Scientist: The target presents a phenylalanine on a loop, beside a strand bearing glutamates. It is elongation factor 1-beta from a Candidatus Woesearchaeota archaeon, and the binder is a nanobody.

Target: MGKAYVIITLRIMPSSPEADLAHLQHHVDELVTKFAVKPGQFETKPFAFGLKALEVTFMMEESKGSTEPLEDDIKKIHDVENVEVTRIDRALG

Starting nanobody: QVQLQESGGGLVQAGGSLRLSCAASGNTISRAILGWYRQAPGKEREFVASIPSSGSTYYADSVKGRFTISRDNAKNTVYLQMNSLKPEDTAVYYCAVYYFGRYAGSGNRFYWGQGTQVTVSS

Structure prediction before any mutation:
Amino acid sequence: MGKAYVIITLRIMPSSPEADLAHLQHHVDELVTKFAVKPGQFETKPFAFGLKALEVTFMMEESKGSTEPLEDDIKKIHDVENVEVTRIDRALG
Amino acid sequence: QVQLQESGGGLVQAGGSLRLSCAASGNTISRAILGWYRQAPGKEREFVASIPSSGSTYYADSVKGRFTISRDNAKNTVYLQMNSLKPEDTAVYYCAVYYFGRYAGSGNRFYWGQGTQVTVSS
């Protein structure tokens, strides 16, 4: 009867330290909106190699299936080096 | 699974140049982030330079304009050209690589070489 939800965090590695993270965040937010039940929460964190990473955390219905299509679309953004999933948790009901 | 072997270190006078090489085996570097770190005695390992698969280059402020990182994906090798060397550049230099996976899994995604000594005499 009730819906099941998962919480997902994606770590997005920009391709350059000069990448406009605010502009990248805007693009990622548009893509995430197709999957998320609420707007995603964004955070910028240091990574390594002199780089910062953009993280987005969002909740989606488990029935929407895999986030691989979203990950693939994010990888196509000009300033993205790669995307990794850092969190998949079931939301408590 | 990847093995990294640095070469090109040695003793050089201040103002001189050295070129470090790091050959990777066991996996391709073509989609990896590559970089160099260094560690002087009694200090923490510090970032020197990096080059993502896009080919963009990143440098620590202390080496900008003097050091150049490059990669040759066909030879599975990353280089560090070091010019205008200073005694402060004396350190063990480590090649590093980061491989992406779909999941940021448990364990270390970073691979490190054994290091090569660079000594800059005044």

How do they meet?

Colleague: That phenylalanine is Phe49, counting sequentially along each chain rather than by an antibody scheme. The binder's Ile33, Tyr37, Phe47, Ser50, Ala96, Tyr98 and Phe110 surround it, while CDR3 runs along target Glu84 and Val85. All structures and binding changes here are computed predictions, not observations.

Scientist: With the starting design as the baseline, do I33T, G35F and S50F make a better or worse binder?

Colleague: A far worse one, by prediction, with no reliable pose. All three positions border target Phe49, whose backbone accepts a hydrogen bond from Ser50. Added rings may crowd the space that Phe49 occupies.

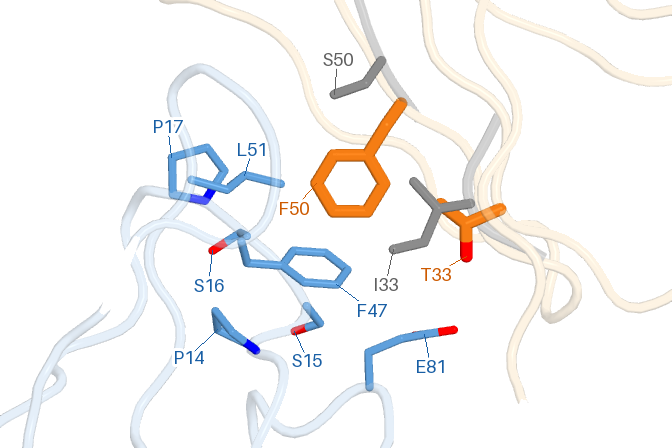
S50F and I33T near target Ser15, Leu51 and Glu81, with old side chains gray, new ones orange and target residues blue. In every panel, a dashed line is a polar contact in that particular model; the text counts only contacts that most of the models share.

Scientist: Gain, loss or no change from R102G and R109N?

Colleague: A predicted loss. In CDR3, Arg102 forms a salt bridge with target Glu71 and pairs backbones with Val85, while Arg109 bridges to Glu84. Neither replacement keeps steady contact, and removing positive charge probably suits this acidic surface poorly.

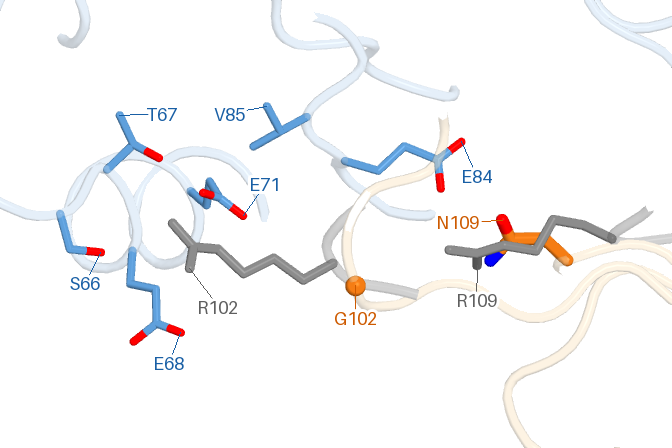
R102G and R109N with target Glu68, Glu71, Glu84 and Val85.

Scientist: Do P52H, Y103M and A104Q improve binding?

Colleague: No, predicted binding is far worse, and the placement is uncertain. In the baseline, Pro52 rests against target Glu81, and Tyr103 and Ala104 against the strand around Val85. Larger residues at 52 or 104 might disturb that fit.

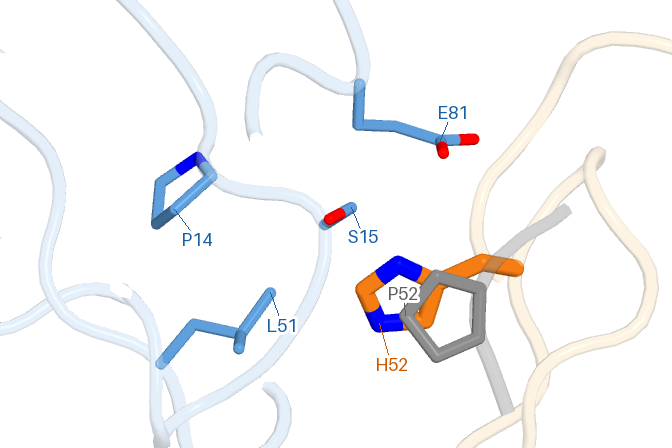
P52H near target Ser15, Leu51 and Glu81.

Scientist: Are Y98I and F110W tolerated without loss of affinity?

Colleague: No, predicted affinity falls sharply, and no dependable pose emerges. Both original rings lie against target Phe47 and Phe49. Tyr98 also hydrogen-bonds to target Arg11 and Glu84, which an isoleucine side chain cannot do.

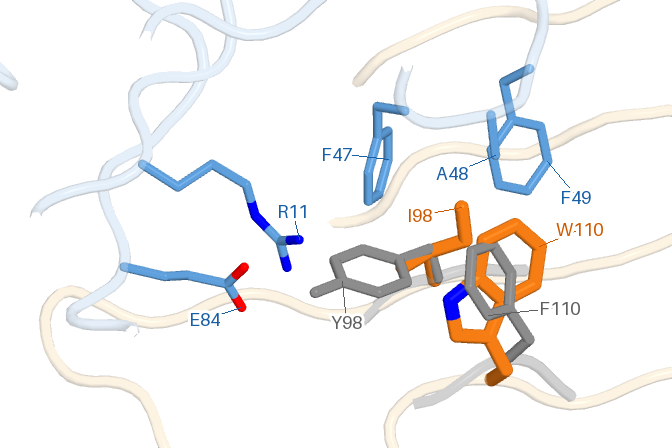
Y98I and F110W in superimposed designs, with target Arg11, Phe47, Phe49 and Glu84.

Scientist: If the baseline acquires F100L, G101P and F110M, which way does binding move?

Colleague: Far downward, the model predicts, leaving the pose unresolved. Phe100 covers target Met13, Glu81, Asn82 and Glu84, and Gly101's backbone bonds to Glu84. Proline lacks the amide hydrogen for such a bond, though losing either aromatic ring could also matter.

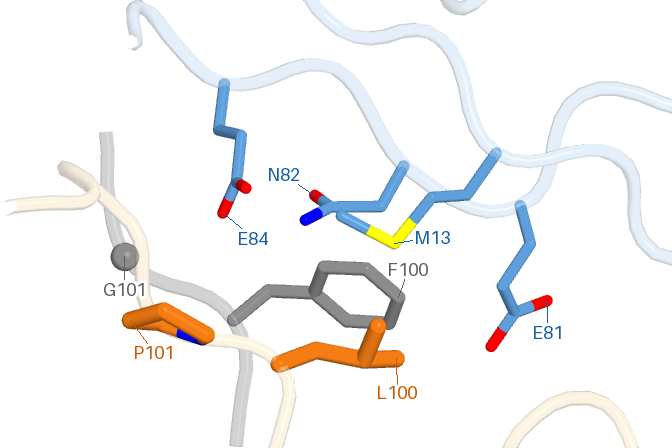
F100L and G101P with target Met13, Glu81, Asn82 and Glu84.

Scientist: Better or worse with S50M, Y58L and R102Y?

Colleague: Far worse in the prediction, without a trustworthy pose. The replacements remove Ser50's hydroxyl beside target Phe49, Tyr58's hydroxyl at the Ser16 backbone, and Arg102's charge beside Glu71. Any of these could contribute.

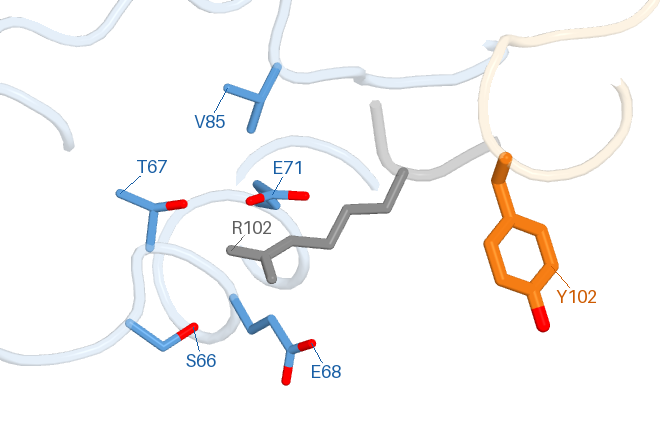
R102Y near target Ser66, Glu68 and Glu71.

Scientist: Is it gain or loss for R31K, P52L and Y58R?

Colleague: A predicted gain, so this becomes the baseline. In CDR2, Leu52 reaches target Ser15 and Leu51, where proline touches Glu81. Arg58 keeps tyrosine's contacts with target Pro17, Gly50 and Leu51, and hydrogen-bonds to the backbone of Gly50 instead of Ser16. Position 31 makes no steady contact either way. A closer fit around Leu51 may explain the gain, which comes despite Arg109 losing its salt bridge.

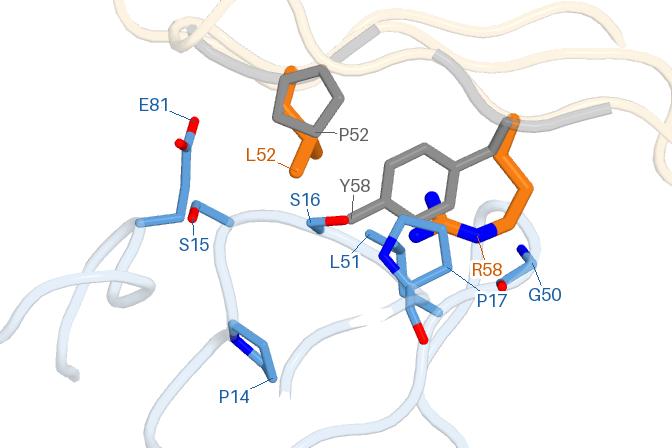
Y58R and P52L with target Ser15, Pro17, Gly50 and Leu51.

Scientist: Does the nanobody bind better with G101A, Y103I and G105S?

Colleague: Yes, predicted binding rises, and all three are carried forward. Ala101 keeps the backbone bond to target Glu84, Ile103 takes over tyrosine's contact with Val85, and position 105 remains free of the target. The contacts don't explain the improvement, but replacing glycines might steady CDR3.

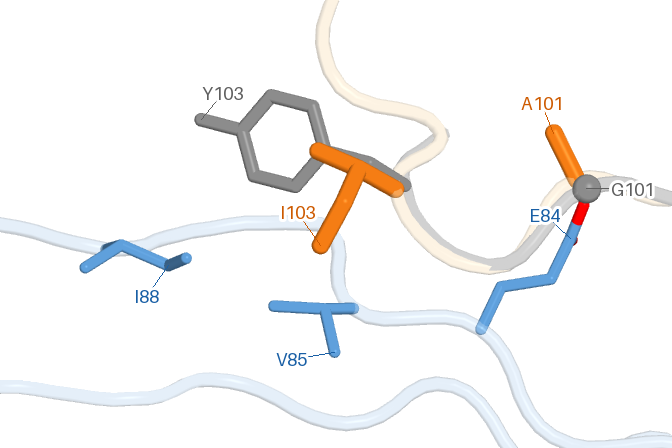
Y103I and G101A beside target Glu84, Val85 and Ile88.

Scientist: Does affinity hold up under A101V and S105A?

Colleague: No, it is predicted to fall. Val101 retains the bond to target Glu84, and Ala105, like serine, has no lasting contact. The cause is unclear, though a branched side chain might strain the loop.

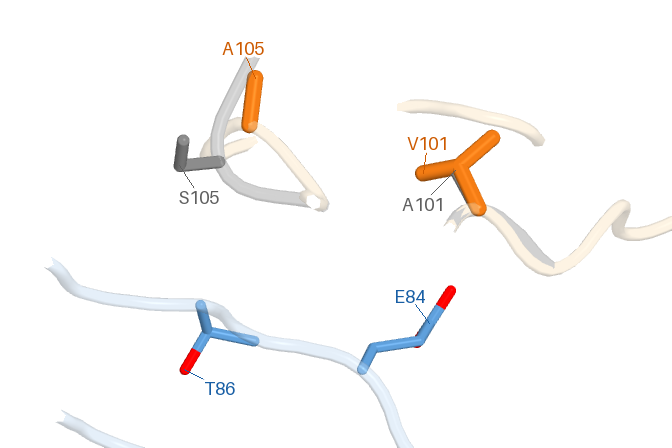
A101V and S105A near target Glu84 and Thr86.

Scientist: Where would S53G and F110I take binding?

Colleague: Upward, by prediction, making this the baseline. Gly53 gives up serine's side-chain bond to target Glu81 but keeps the backbone one, and the binder's Ser54 adds its own backbone bond there. Ile110 touches just target Phe49, where phenylalanine also reaches Phe47 and Ala48. Glycine may let CDR2 settle around Glu81, though neither replacement is tested alone.

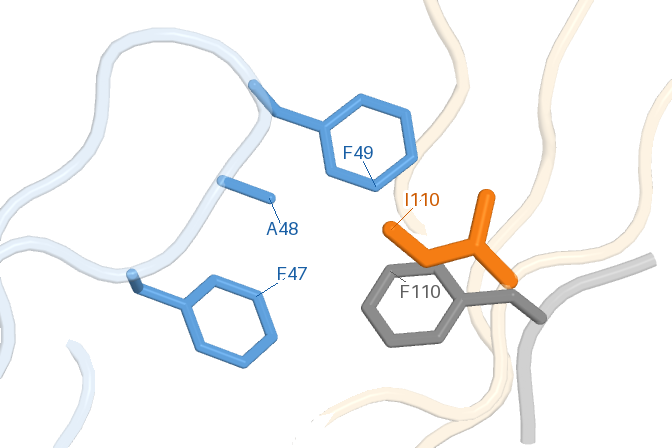
F110I beside target Phe47, Ala48 and Phe49.

Scientist: Do G35M, G53H and I103L give a better or worse binder?

Colleague: A far worse one in the model, with no credible pose. Gly35 sits at the fringe of target Phe49, Gly53 against Glu81, and Ile103 on Val85. The glycine sites may lack room for large side chains.

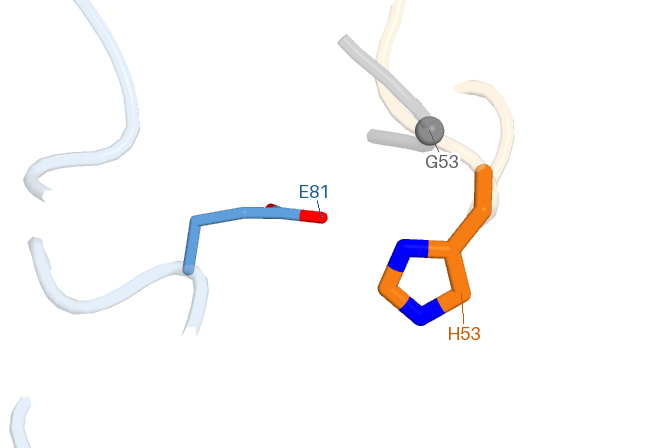
G53H next to target Glu81.

Scientist: Gain or loss from G53D, F100D and N108G?

Colleague: A large predicted loss. Asp53 trades the backbone bond for a like charge near target Glu81, and Ser54's backbone bond goes too. Asp100 only grazes target Asn82 and Val83, abandoning phenylalanine's broad contact, while position 108 stays marginal. Repulsion and lost packing plausibly combine.

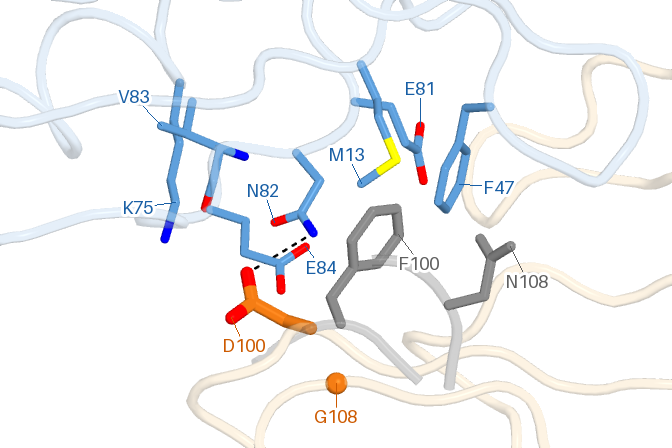
F100D and N108G with target Met13, Glu81, Asn82 and Glu84.

Scientist: Do S56L, Y99G and F100L strengthen binding?

Colleague: No, it is predicted to be far weaker. Leu56 loses serine's bond to the target's Ser15 backbone, and Leu100 fails to hold phenylalanine's patch. Position 99 is peripheral before and after. Bonds to target Glu81 and Glu84 also disappear, suggesting both loops loosen despite some new packing elsewhere.

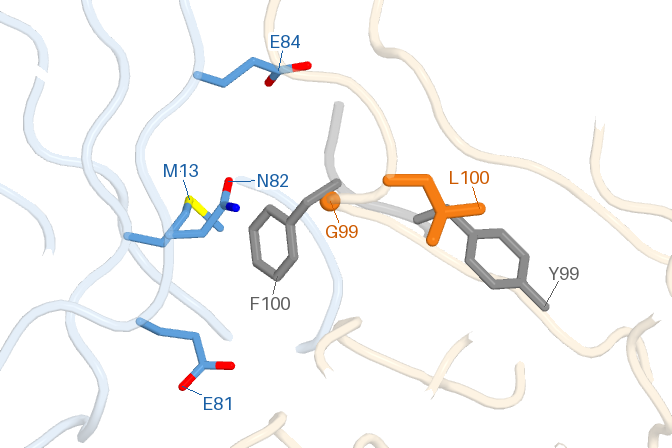
F100L and Y99G near target Met13, Glu81, Asn82 and Glu84.

Scientist: Can the baseline tolerate I33D, Y98W and A101K?

Colleague: No, predicted affinity drops steeply and the pose changes. Asp33 and Trp98 meet the target around His23 rather than Phe49, and Lys101 loses the bond to Glu84. Putting charge into the hydrophobic pocket may help dislodge the original arrangement.

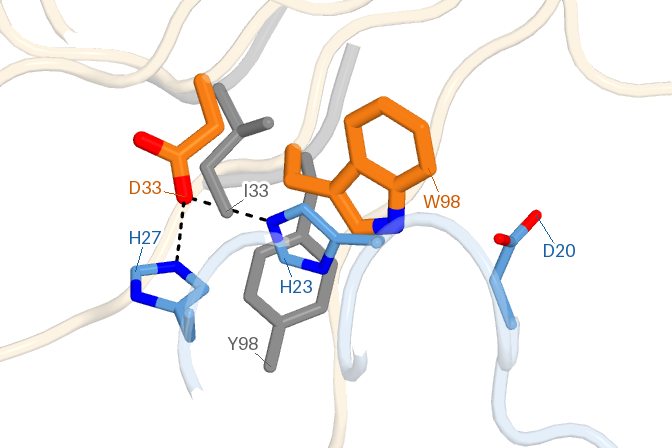
Y98W and I33D in superimposed designs, with target Asp20, His23 and His27.

Scientist: Suppose it acquires S50D, T57W and I110E. Which direction then?

Colleague: Steeply downward, the prediction says, with no settled pose. Ser50 and Ile110 both flank target Phe49, whereas Thr57 only brushes Pro17. Burying carboxylates beside that ring is probably costly.

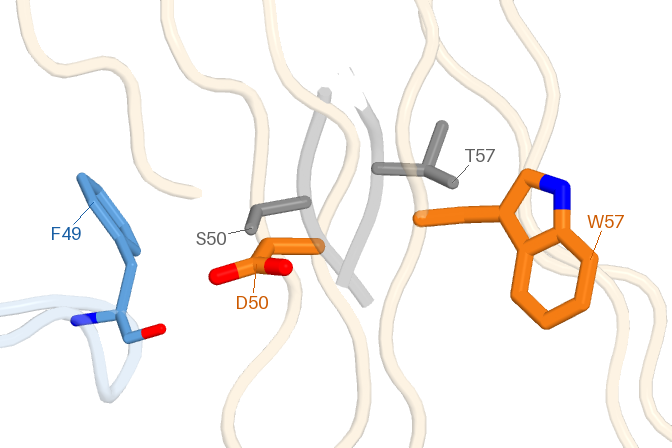
S50D and T57W with target Phe49.

Scientist: Better or worse after L34N, S50R and R102I?

Colleague: Far worse, as modelled, and the pose is unreliable. Leu34 has little target contact but may support the nanobody's core. Arginine is much bulkier than Ser50 beside target Phe49, and isoleucine cannot reproduce Arg102's salt bridges, which in this baseline reach both Glu68 and Glu71.

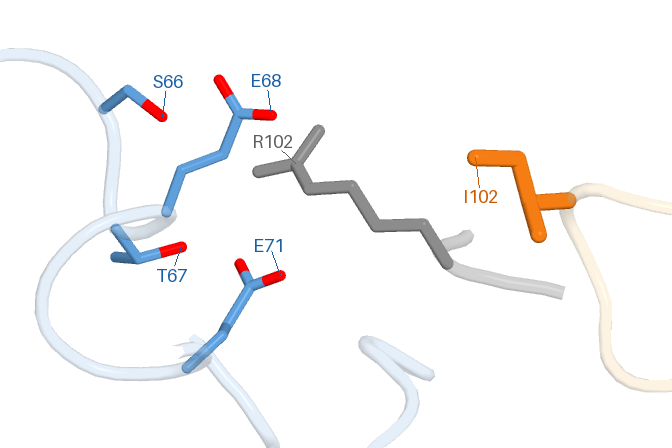
R102I in superimposed designs, near target Ser66, Glu68 and Glu71.

Scientist: Gain, loss or no change from G35L and G53I?

Colleague: A heavy predicted loss, with no convincing placement. Bulky side chains again replace the glycines next to target Phe49 and Glu81. Crowding is plausible at either site.

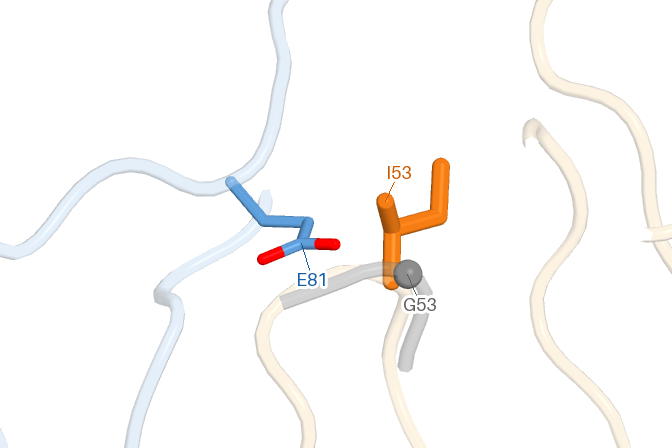
G53I in superimposed designs, beside target Glu81.

Scientist: Does binding improve with S50G and F100I?

Colleague: No, the model has it far worse. Gly50 loses serine's hydrogen bond and most of its contact with target Phe49. Ile100 keeps target Asn82 and Glu84 but misses Met13 and Glu81. Smallness alone may not suffice at 50, and the ring at 100 seems to supply reach.

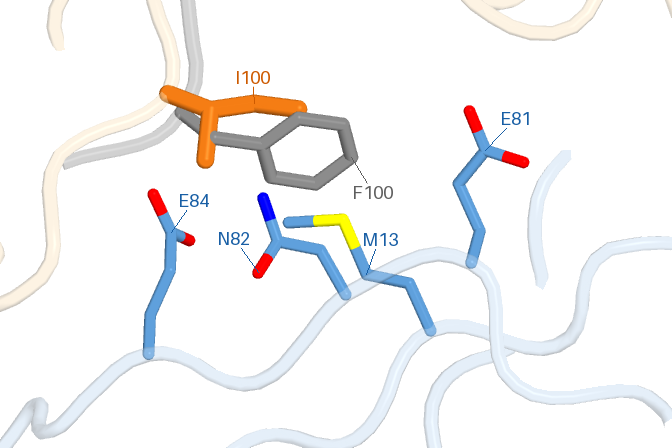
F100I with target Met13, Glu81, Asn82 and Glu84.

Scientist: Is affinity preserved with I33M, G53N and Y99H?

Colleague: No, it is predicted to drop greatly. Met33 adds target Phe47 to isoleucine's contacts, Asn53 keeps the backbone bond to Glu81, and position 99 stays peripheral. The binder's Tyr37 loses its packing against target Phe49, as does Phe100 against Glu84, but Arg58 gains contacts, so the size of the drop is hard to explain.

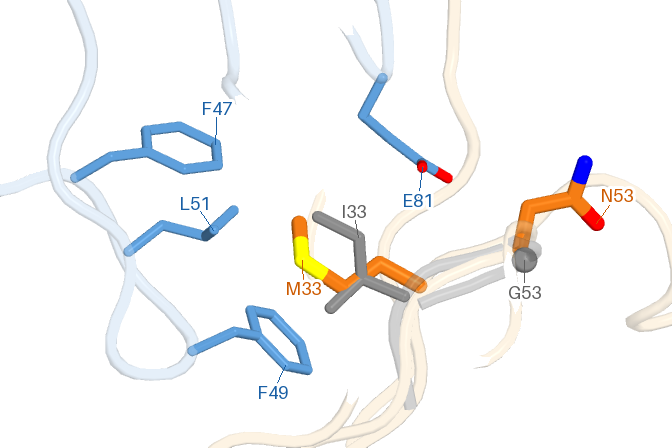
I33M and G53N with target Phe47, Phe49, Leu51 and Glu81.

Scientist: Which design is best overall?

Colleague: The one carrying R31K, P52L, S53G, Y58R, G101A, Y103I, G105S and F110I. It is predicted to bind far better than the start, with a confidently modelled interface.

Final nanobody: QVQLQESGGGLVQAGGSLRLSCAASGNTISKAILGWYRQAPGKEREFVASILGSGSTRYADSVKGRFTISRDNAKNTVYLQMNSLKPEDTAVYYCAVYYFARIASSGNRIYWGQGTQVTVSS

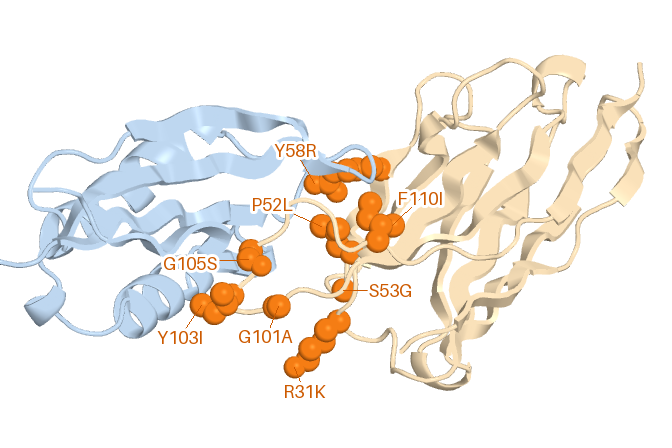
The final complex, with the target pale blue, the binder pale orange and side chains that differ from the start as orange spheres.

Scientist: So what does this target want from a binder?

Colleague: The predictions favor a mostly hydrophobic pocket for target Phe49, lined by the binder's Ile33, Phe47, Ala96, Tyr98 and Ile110. Tyr37 and the small, polar Ser50 bond to that phenylalanine's backbone, and Gly35 leaves room. In CDR2, they favor Leu52 and Arg58 against target Leu51, with Gly53 and Ser54 holding Glu81.

In CDR3, they favor Tyr98's hydroxyl for target Arg11 and Glu84, an aromatic ring at 100 and a small residue at 101. Arg102 supplies positive charge for target Glu68 and Glu71, Ile103 gives hydrophobic contact with Val85, and Arg102 and Ala104 pair with that valine's backbone.

Because the replacements come in groups, these preferences are inferences. The predictions argue against bulk at binder positions 35, 50 and 53, proline or larger side chains at 101, giving up Phe100 or Arg102, and acidic residues near the target's Phe49 or its glutamates.